User: The surface covered by my nanobody is a mostly loop-built patch of an inorganic pyrophosphatase from an unclassified Butyrivibrio, mixing aromatic and charged side chains.

Target: MRKEHRDPDYSDIIGKLVNCKMDRPLGSTHPRFPQMVYPVNYGYVEGIFAGDGAEQDIYLLGINEPVEEYFGRVVAVYHRLNDNEDKWIVVPDGYEITEKEILDQISFQERFFEGELYM

Starting nanobody: QVQLAETGGGLVQPGGARTLSCAASESIIISYIMGWYRQAPGKPRELVAEIDVGGITAYGDSLKGRFTISRDNAANTVNLQMNNLAPEDTALYYCNAIKEGHYYDIRYWGQGTQVTVSS

The two are predicted to dock like this:
Amino acid sequence: MRKEHRDPDYSDIIGKLVNCKMDRPLGSTHPRFPQMVYPVNYGYVEGIFAGDGAEQDIYLLGINEPVEEYFGRVVAVYHRLNDNEDKWIVVPDGYEITEKEILDQISFQERFFEGELYM
Amino acid sequence: QVQLAETGGGLVQPGGARTLSCAASESIIISYIMGWYRQAPGKPRELVAEIDVGGITAYGDSLKGRFTISRDNAANTVNLQMNNLAPEDTALYYCNAIKEGHYYDIRYWGQGTQVTVSS
Repeated sequence: MRKEHRDPDYSDIIGKLVNCKMDRPLGSTHPRFPQMVYPVNYGYVEGIFAGDGAEQDIYLLGINEPVEEYFGRVVAVYHRLNDNEDKWIVVPDGYEITEKEILDQISFQERFFEGELYM
Repeated sequence: QVQLAETGGGLVQPGGARTLSCAASESIIISYIMGWYRQAPGKPRELVAEIDVGGITAYGDSLKGRFTISRDNAANTVNLQMNNLAPEDTALYYCNAIKEGHYYDIRYWGQGTQVTVSS
């Protein structure tokens, strides 16, 4: 179901603990472009859907090994301006991470989009 | 809905060259994997080329070197340059746009443009 606008207020999301599944674990290759390797764990939140009905995408940071599933804390949201998608930033509970560290780690994919990080 | 329109097909001599172009109804090519597929009569549809948002390309077997996919985000088009064409390249060529999902991909297809290589 499509939404007519994006909600820039993420106060109900940031700080929550969520269960994440990685369909693109750290070190995996893109199925269509084998040269593209995921430098971080990438996946979605189980049971949560974005405003358009798609699975809520996440980056799992702070884990330096591939994982298939992880229960972690949302610390930020990357709001893409040009394709109506949000990407949640999830870390181990208690893990400290800066805006610069987040932006550096997601840039492999997000450098092609305009977006803003909310913490 | 995304609509894709292919142009550039037609009759071409063996050894000749041709550029196919795909125009999108929206500025989608900056956010989508774009591709070209082809189907000869009585044969399955096959991948010709795909290009991701960052310009990384993948080609069907044995097509690399003769065929080149490129994207022009300012013009909202994706092109397929075909060189050294042979009768075996005769097919209906389809433009394709892919929005990747975690469970399944969403694909949009054009109507196709016929390329016929005569003797």

Reply: All structures and outcomes here are computed predictions, not measurements. Numbering runs sequentially along each chain, without an antibody scheme. Each round mutates the nanobody and is compared with the best design so far.

User: First come D to T at position 52 and V to L at position 53, in CDR2, where the originals rest on target F33 and F112 respectively. Does predicted binding strengthen, weaken or hold?

Reply: It holds, by this estimate, so neither is kept. Each replacement meets the same ring as before.

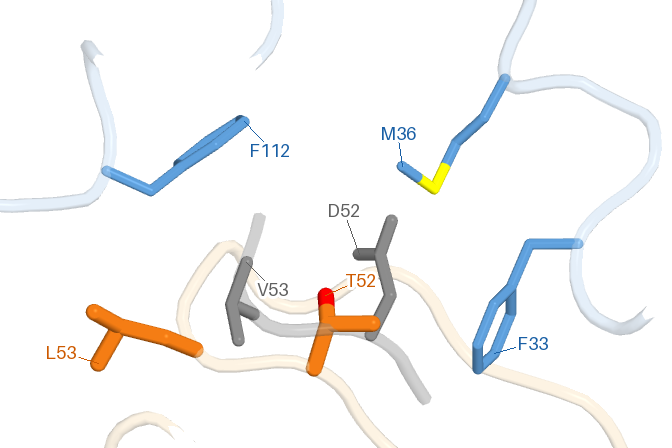
D to T at 52 and V to L at 53 near target F33, M36 and F112, with old side chains gray, new ones orange and target residues blue. Here and below, any dashes link polar atoms that lie close in one sampled model; the text follows the consensus of the predictions, so the two can differ.

User: I98 in CDR3 lies against target R32. Is I to P at position 98 worth synthesizing if my goal is higher predicted affinity?

Reply: No, it is predicted to bind worse. No reliable pose emerges; proline may distort the base of the loop.

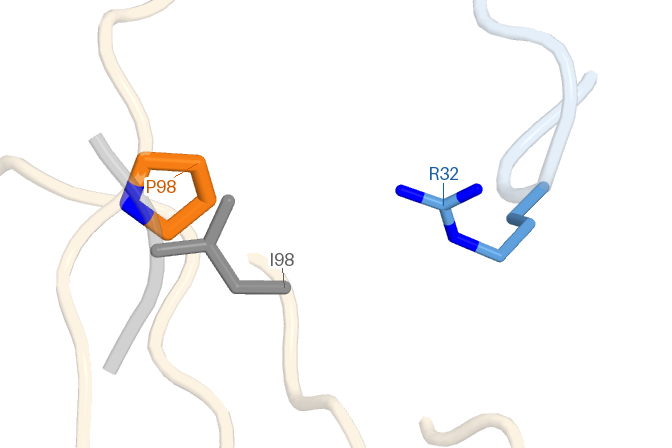
I to P at 98 beside target R32.

User: G101 in CDR3 has no consistent partner. Would G to R at position 101 leave predicted binding unaffected?

Reply: Yes, essentially unaffected in the model, so it is set aside. Arginine forms salt bridges with target D52, D57 and E85, perhaps offset by the cost of stripping water from those charges.

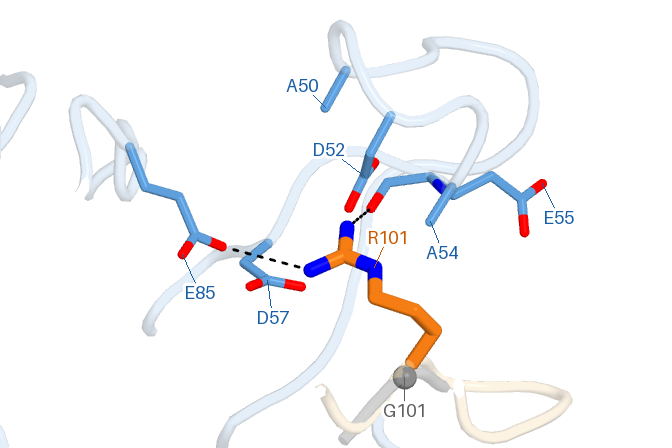
G to R at 101 among target D52, D57 and E85.

User: E100 hydrogen-bonds to target H30 and pairs with target R32. Describe the effect of E to Q at position 100.

Reply: Predicted affinity falls, and the pose becomes uncertain. Glutamine is similar in shape but neutral, suggesting that the charge matters.

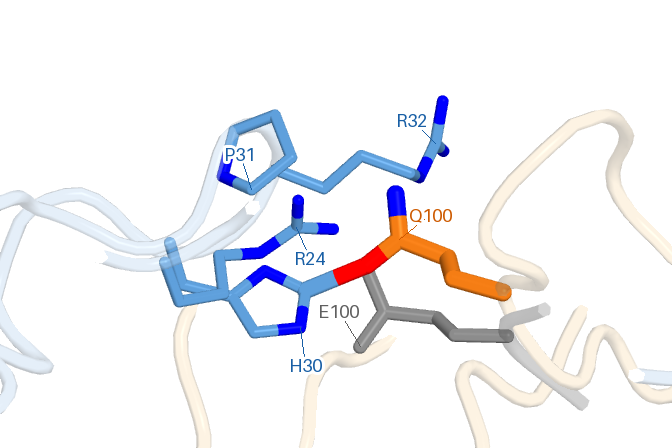
E to Q at 100 near target H30 and R32.

User: What is your estimate for I to V at position 51 with H to L at position 102? I51 grazes target F33, while H102 hydrogen-bonds to target D23 and D57 and nestles against G43, Y44 and E55.

Reply: Binding weakens, by this estimate, with no dependable pose. Leucine cannot make histidine's hydrogen bonds, though either mutation could be responsible.

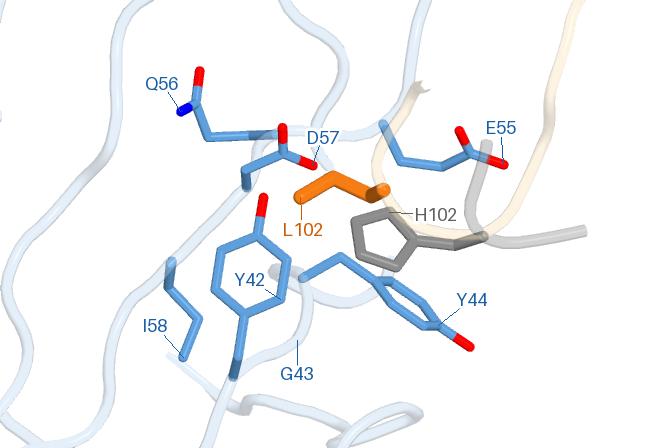
H to L at 102, overlaid on the earlier pose, near target Y44, E55 and D57.

User: Y103 hydrogen-bonds to target Y44 and leans on it and E55. Is Y to N at position 103 worth making?

Reply: Probably not; predicted binding looks unchanged. Asparagine hydrogen-bonds to target E55, which may compensate for the lost ring.

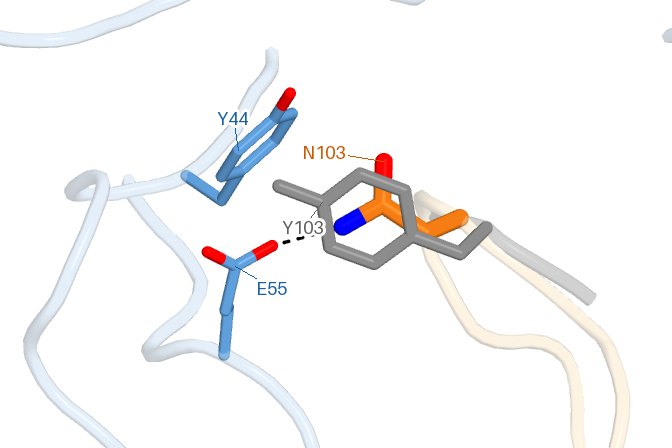
Y to N at 103 beside target Y44 and E55.

User: S31 in CDR1 brushes target N82, D83 and F113. Would S to G at position 31 leave modelled binding unaffected?

Reply: No, binding is predicted to rise, making this the best design so far. Glycine only skims target D83 and F113, so the benefit may lie in backbone freedom or reduced crowding.

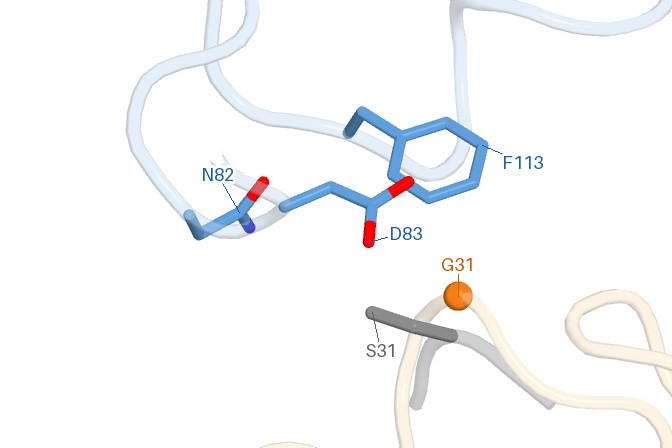
S to G at 31 near target N82, D83 and F113.

User: Describe the effect of D to N at position 52, where aspartate sits against target F33.

Reply: Predicted affinity rises, and N52 is carried forward. The contact is unchanged. An uncharged amide may suit the ring better, but charge may not be the whole story, since threonine brought no gain in its paired round.

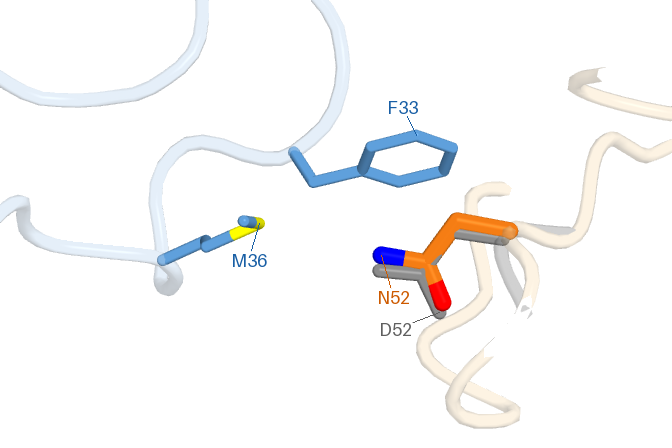
D to N at 52 near target F33 and M36.

User: How do you rate I to L at position 51, where isoleucine just reaches target F33?

Reply: It weakens binding, by this estimate. Leucine touches the ring just as lightly, so the contacts offer no explanation.

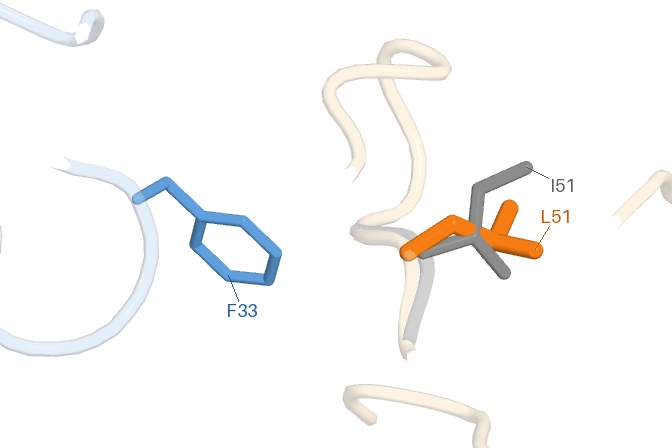
I to L at 51 near target F33.

User: T57 in CDR2 brushes target F33 and Q35. Is T to V at position 57 worth synthesizing?

Reply: Probably not; modelled binding looks unchanged. Valine's backbone hydrogen-bonds to target Q35, apparently adding little.

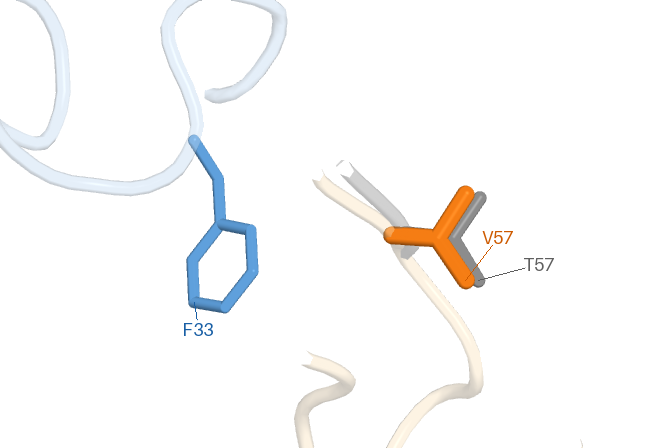
T to V at 57 near target F33.

User: Would I to L at position 56 with Y to H at position 103 leave computed binding unaffected? I56 contacts target F33, Q35 and M36; Y103 bonds to target Y44 and rests on E55.

Reply: No, predicted binding rises, and both are kept. L56 lies against target F33 and M36, while H103 rests on target Y44 and hydrogen-bonds to E55. A polar ring plausibly suits that pair, but neither mutation is isolated.

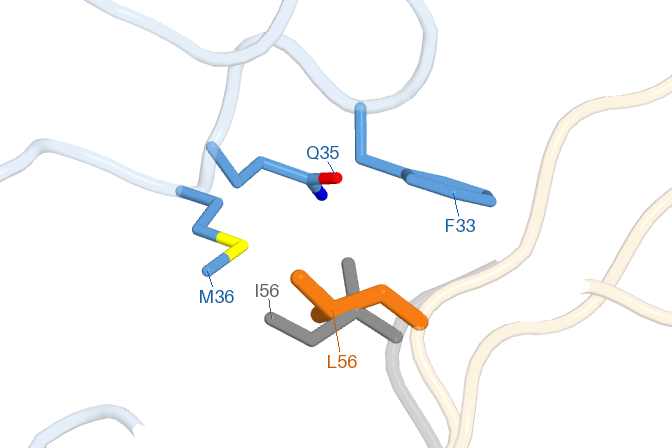
I to L at 56 against target F33, Q35 and M36.

User: Describe the effect of G to V at position 31 with L to G at position 56. G31 skims target D83 and F113; L56 covers target F33 and M36.

Reply: Predicted affinity falls sharply. V31 presses on target D83 and F113, nanobody I30 loses F113, and G56 hardly reaches F33. Crowding at one site, lost hydrophobic contact at the other, or both could explain it.

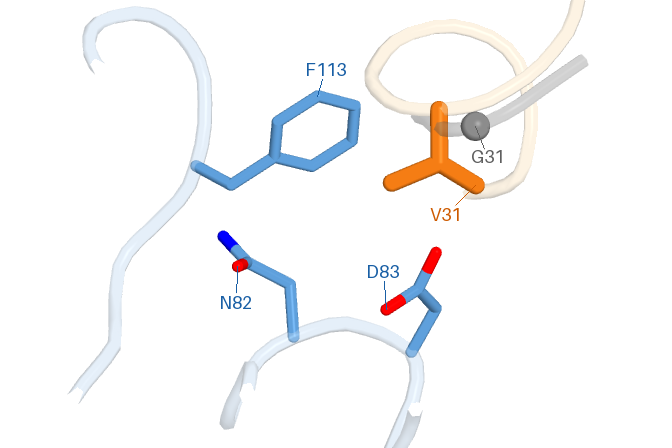
G to V at 31 near target N82, D83 and F113.

User: What is your estimate for T to S at position 57 with A to N at position 58? T57 grazes target F33, and A58 sits against it.

Reply: Binding is preserved, by this estimate, and neither is kept. S57 stays peripheral, while N58 retains target F33 and hydrogen-bonds to the backbone of R32, with no evident benefit.

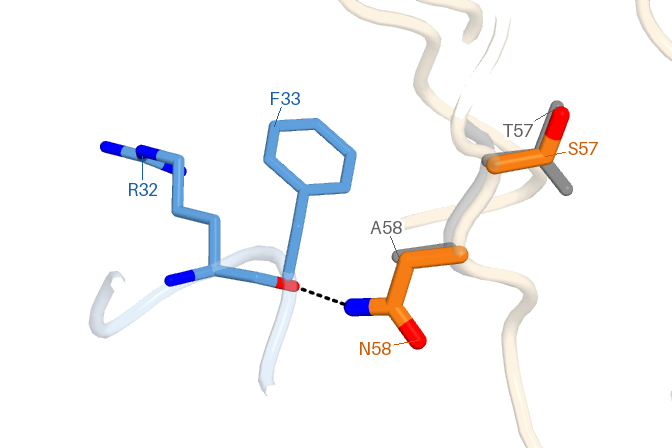
T to S at 57 and A to N at 58 near target R32 and F33.

User: Is I to G at position 29 with G to R at position 101 worth making? Neither original holds a lasting target contact.

Reply: Yes, likely worth it: predicted binding improves, and both are carried forward. R101 bridges target D52, D57 and E85, though it lies near the positive K87. G29 brushes target D83, which gains a hydrogen bond from the nanobody's G31 backbone. Arginine alone made little difference earlier, so the gain may depend on G29 or the intervening mutations.

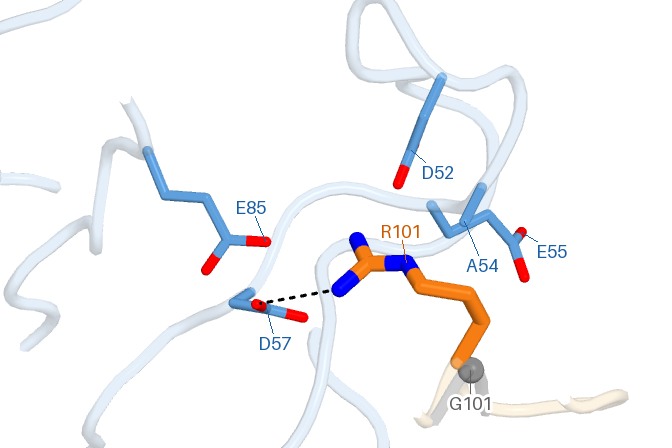
G to R at 101 near target D52, A54, D57 and E85.

User: Would G to R at position 31 with G to S at position 54 leave predicted binding unaffected? G31 has that bond to target D83, and G54 grazes target F112.

Reply: No, predicted binding drops steeply. R31 bonds to the backbone of target F112 and lies on F113, while S54 meets F112. However, the hydrogen bond to D83 disappears, and nanobody I30 and V53 lose target F113. Either added side chain may disturb a close fit.

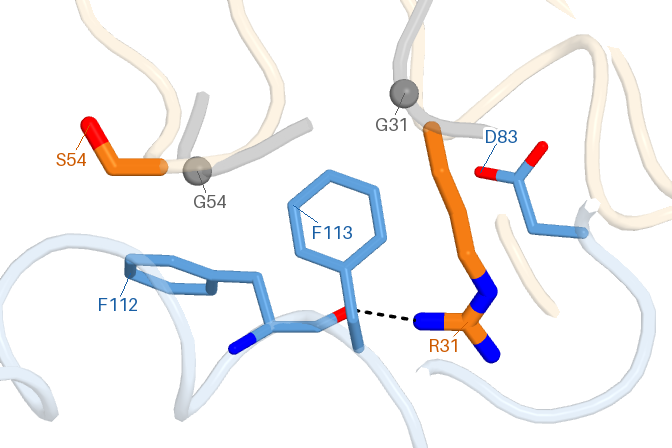
G to R at 31 and G to S at 54 near target D83, F112 and F113.

User: Describe the effect of I to W at position 51, at the fringe of target F33.

Reply: Predicted affinity falls a long way. Tryptophan finds no stable target contact. With leucine also worse, isoleucine's particular shape probably supports CDR2 from within.

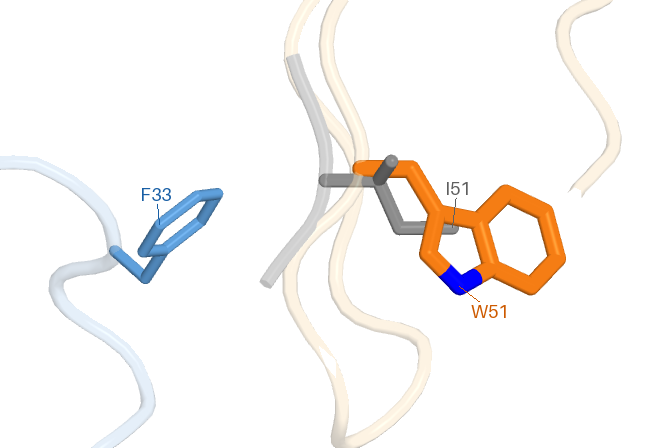
I to W at 51 near target F33.

User: How do you rate E to D at position 50 with K to Y at position 99? E50 pairs with target R32 and touches F33; K99 pairs with target D52 and E85.

Reply: Binding holds, by this estimate, so neither is adopted. D50 keeps target F33 but loses R32, and nanobody G31 loses its bond to D83. Y99 hydrogen-bonds to both of lysine's partners, and nanobody T57 gains a backbone bond to target Q35, perhaps balancing the losses.

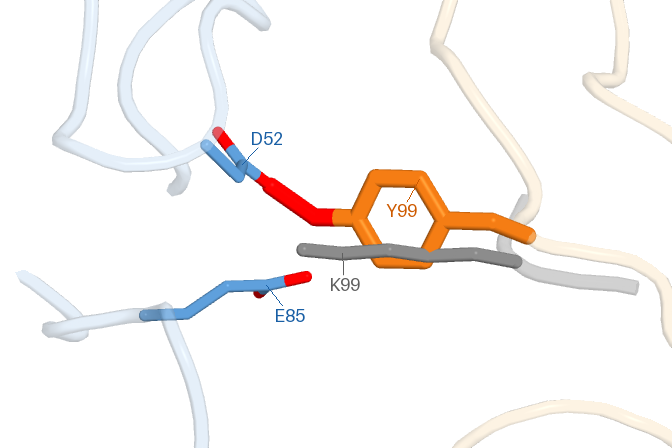
K to Y at 99 beside target D52 and E85.

User: Is G to K at position 29 with R to K at position 101 worth synthesizing? G29 brushes target D83; R101 has its three salt bridges and touches target A54.

Reply: Probably not; predicted binding looks unchanged. K29 settles against target D83, while K101 keeps only A54. Those bridges may be worth little, or K29 may compensate.

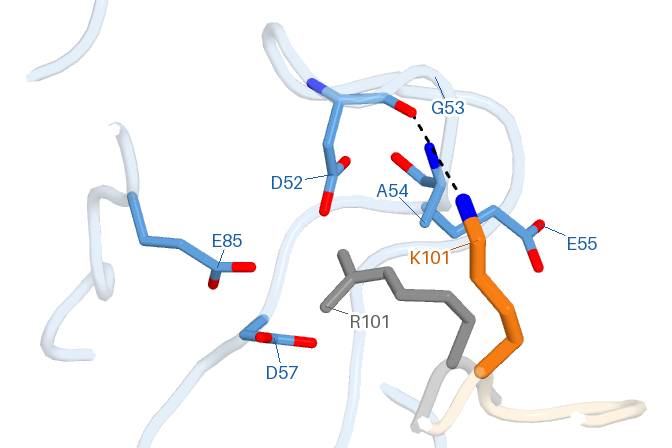
R to K at 101 near target D52, A54, D57 and E85.

User: Which design is best overall?

Reply: The one from round 14, carrying G29, G31, N52, L56, R101 and H103. It is predicted to bind far better than the start, with a confidently modelled interface.

Final nanobody: QVQLAETGGGLVQPGGARTLSCAASESIGIGYIMGWYRQAPGKPRELVAEINVGGLTAYGDSLKGRFTISRDNAANTVNLQMNNLAPEDTALYYCNAIKERHHYDIRYWGQGTQVTVSS

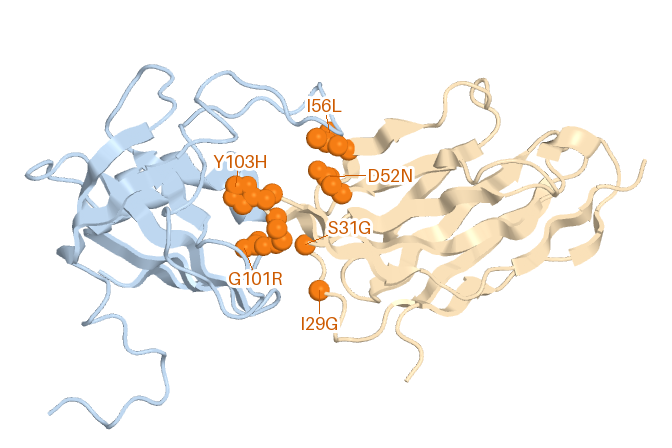
The final complex, with the target pale blue, the nanobody pale orange and changed side chains as orange spheres.

User: What does this target want from a binder?

Reply: The predictions favor surrounding target F33 with nanobody I33, E50, an amide at 52, an aliphatic side chain at 56 and A58. Target F112 and F113 take hydrophobic contacts from nanobody I30 and V53, with glycine preferred nearby at 31.

Target R32 favors negative charge, notably nanobody E100, with I98 alongside. The target's acidic patch accommodates K99, R101, H102 and a polar residue at 103. Positions 99, 101 and 103 tolerate alternatives, so extra salt bridges alone promise little.

The predictions argue against proline at 98, neutralizing 100 and replacing I51. Less certainly, since these come from paired mutations, they discourage bulk at 31 or 54, glycine at 56 and leucine at 102.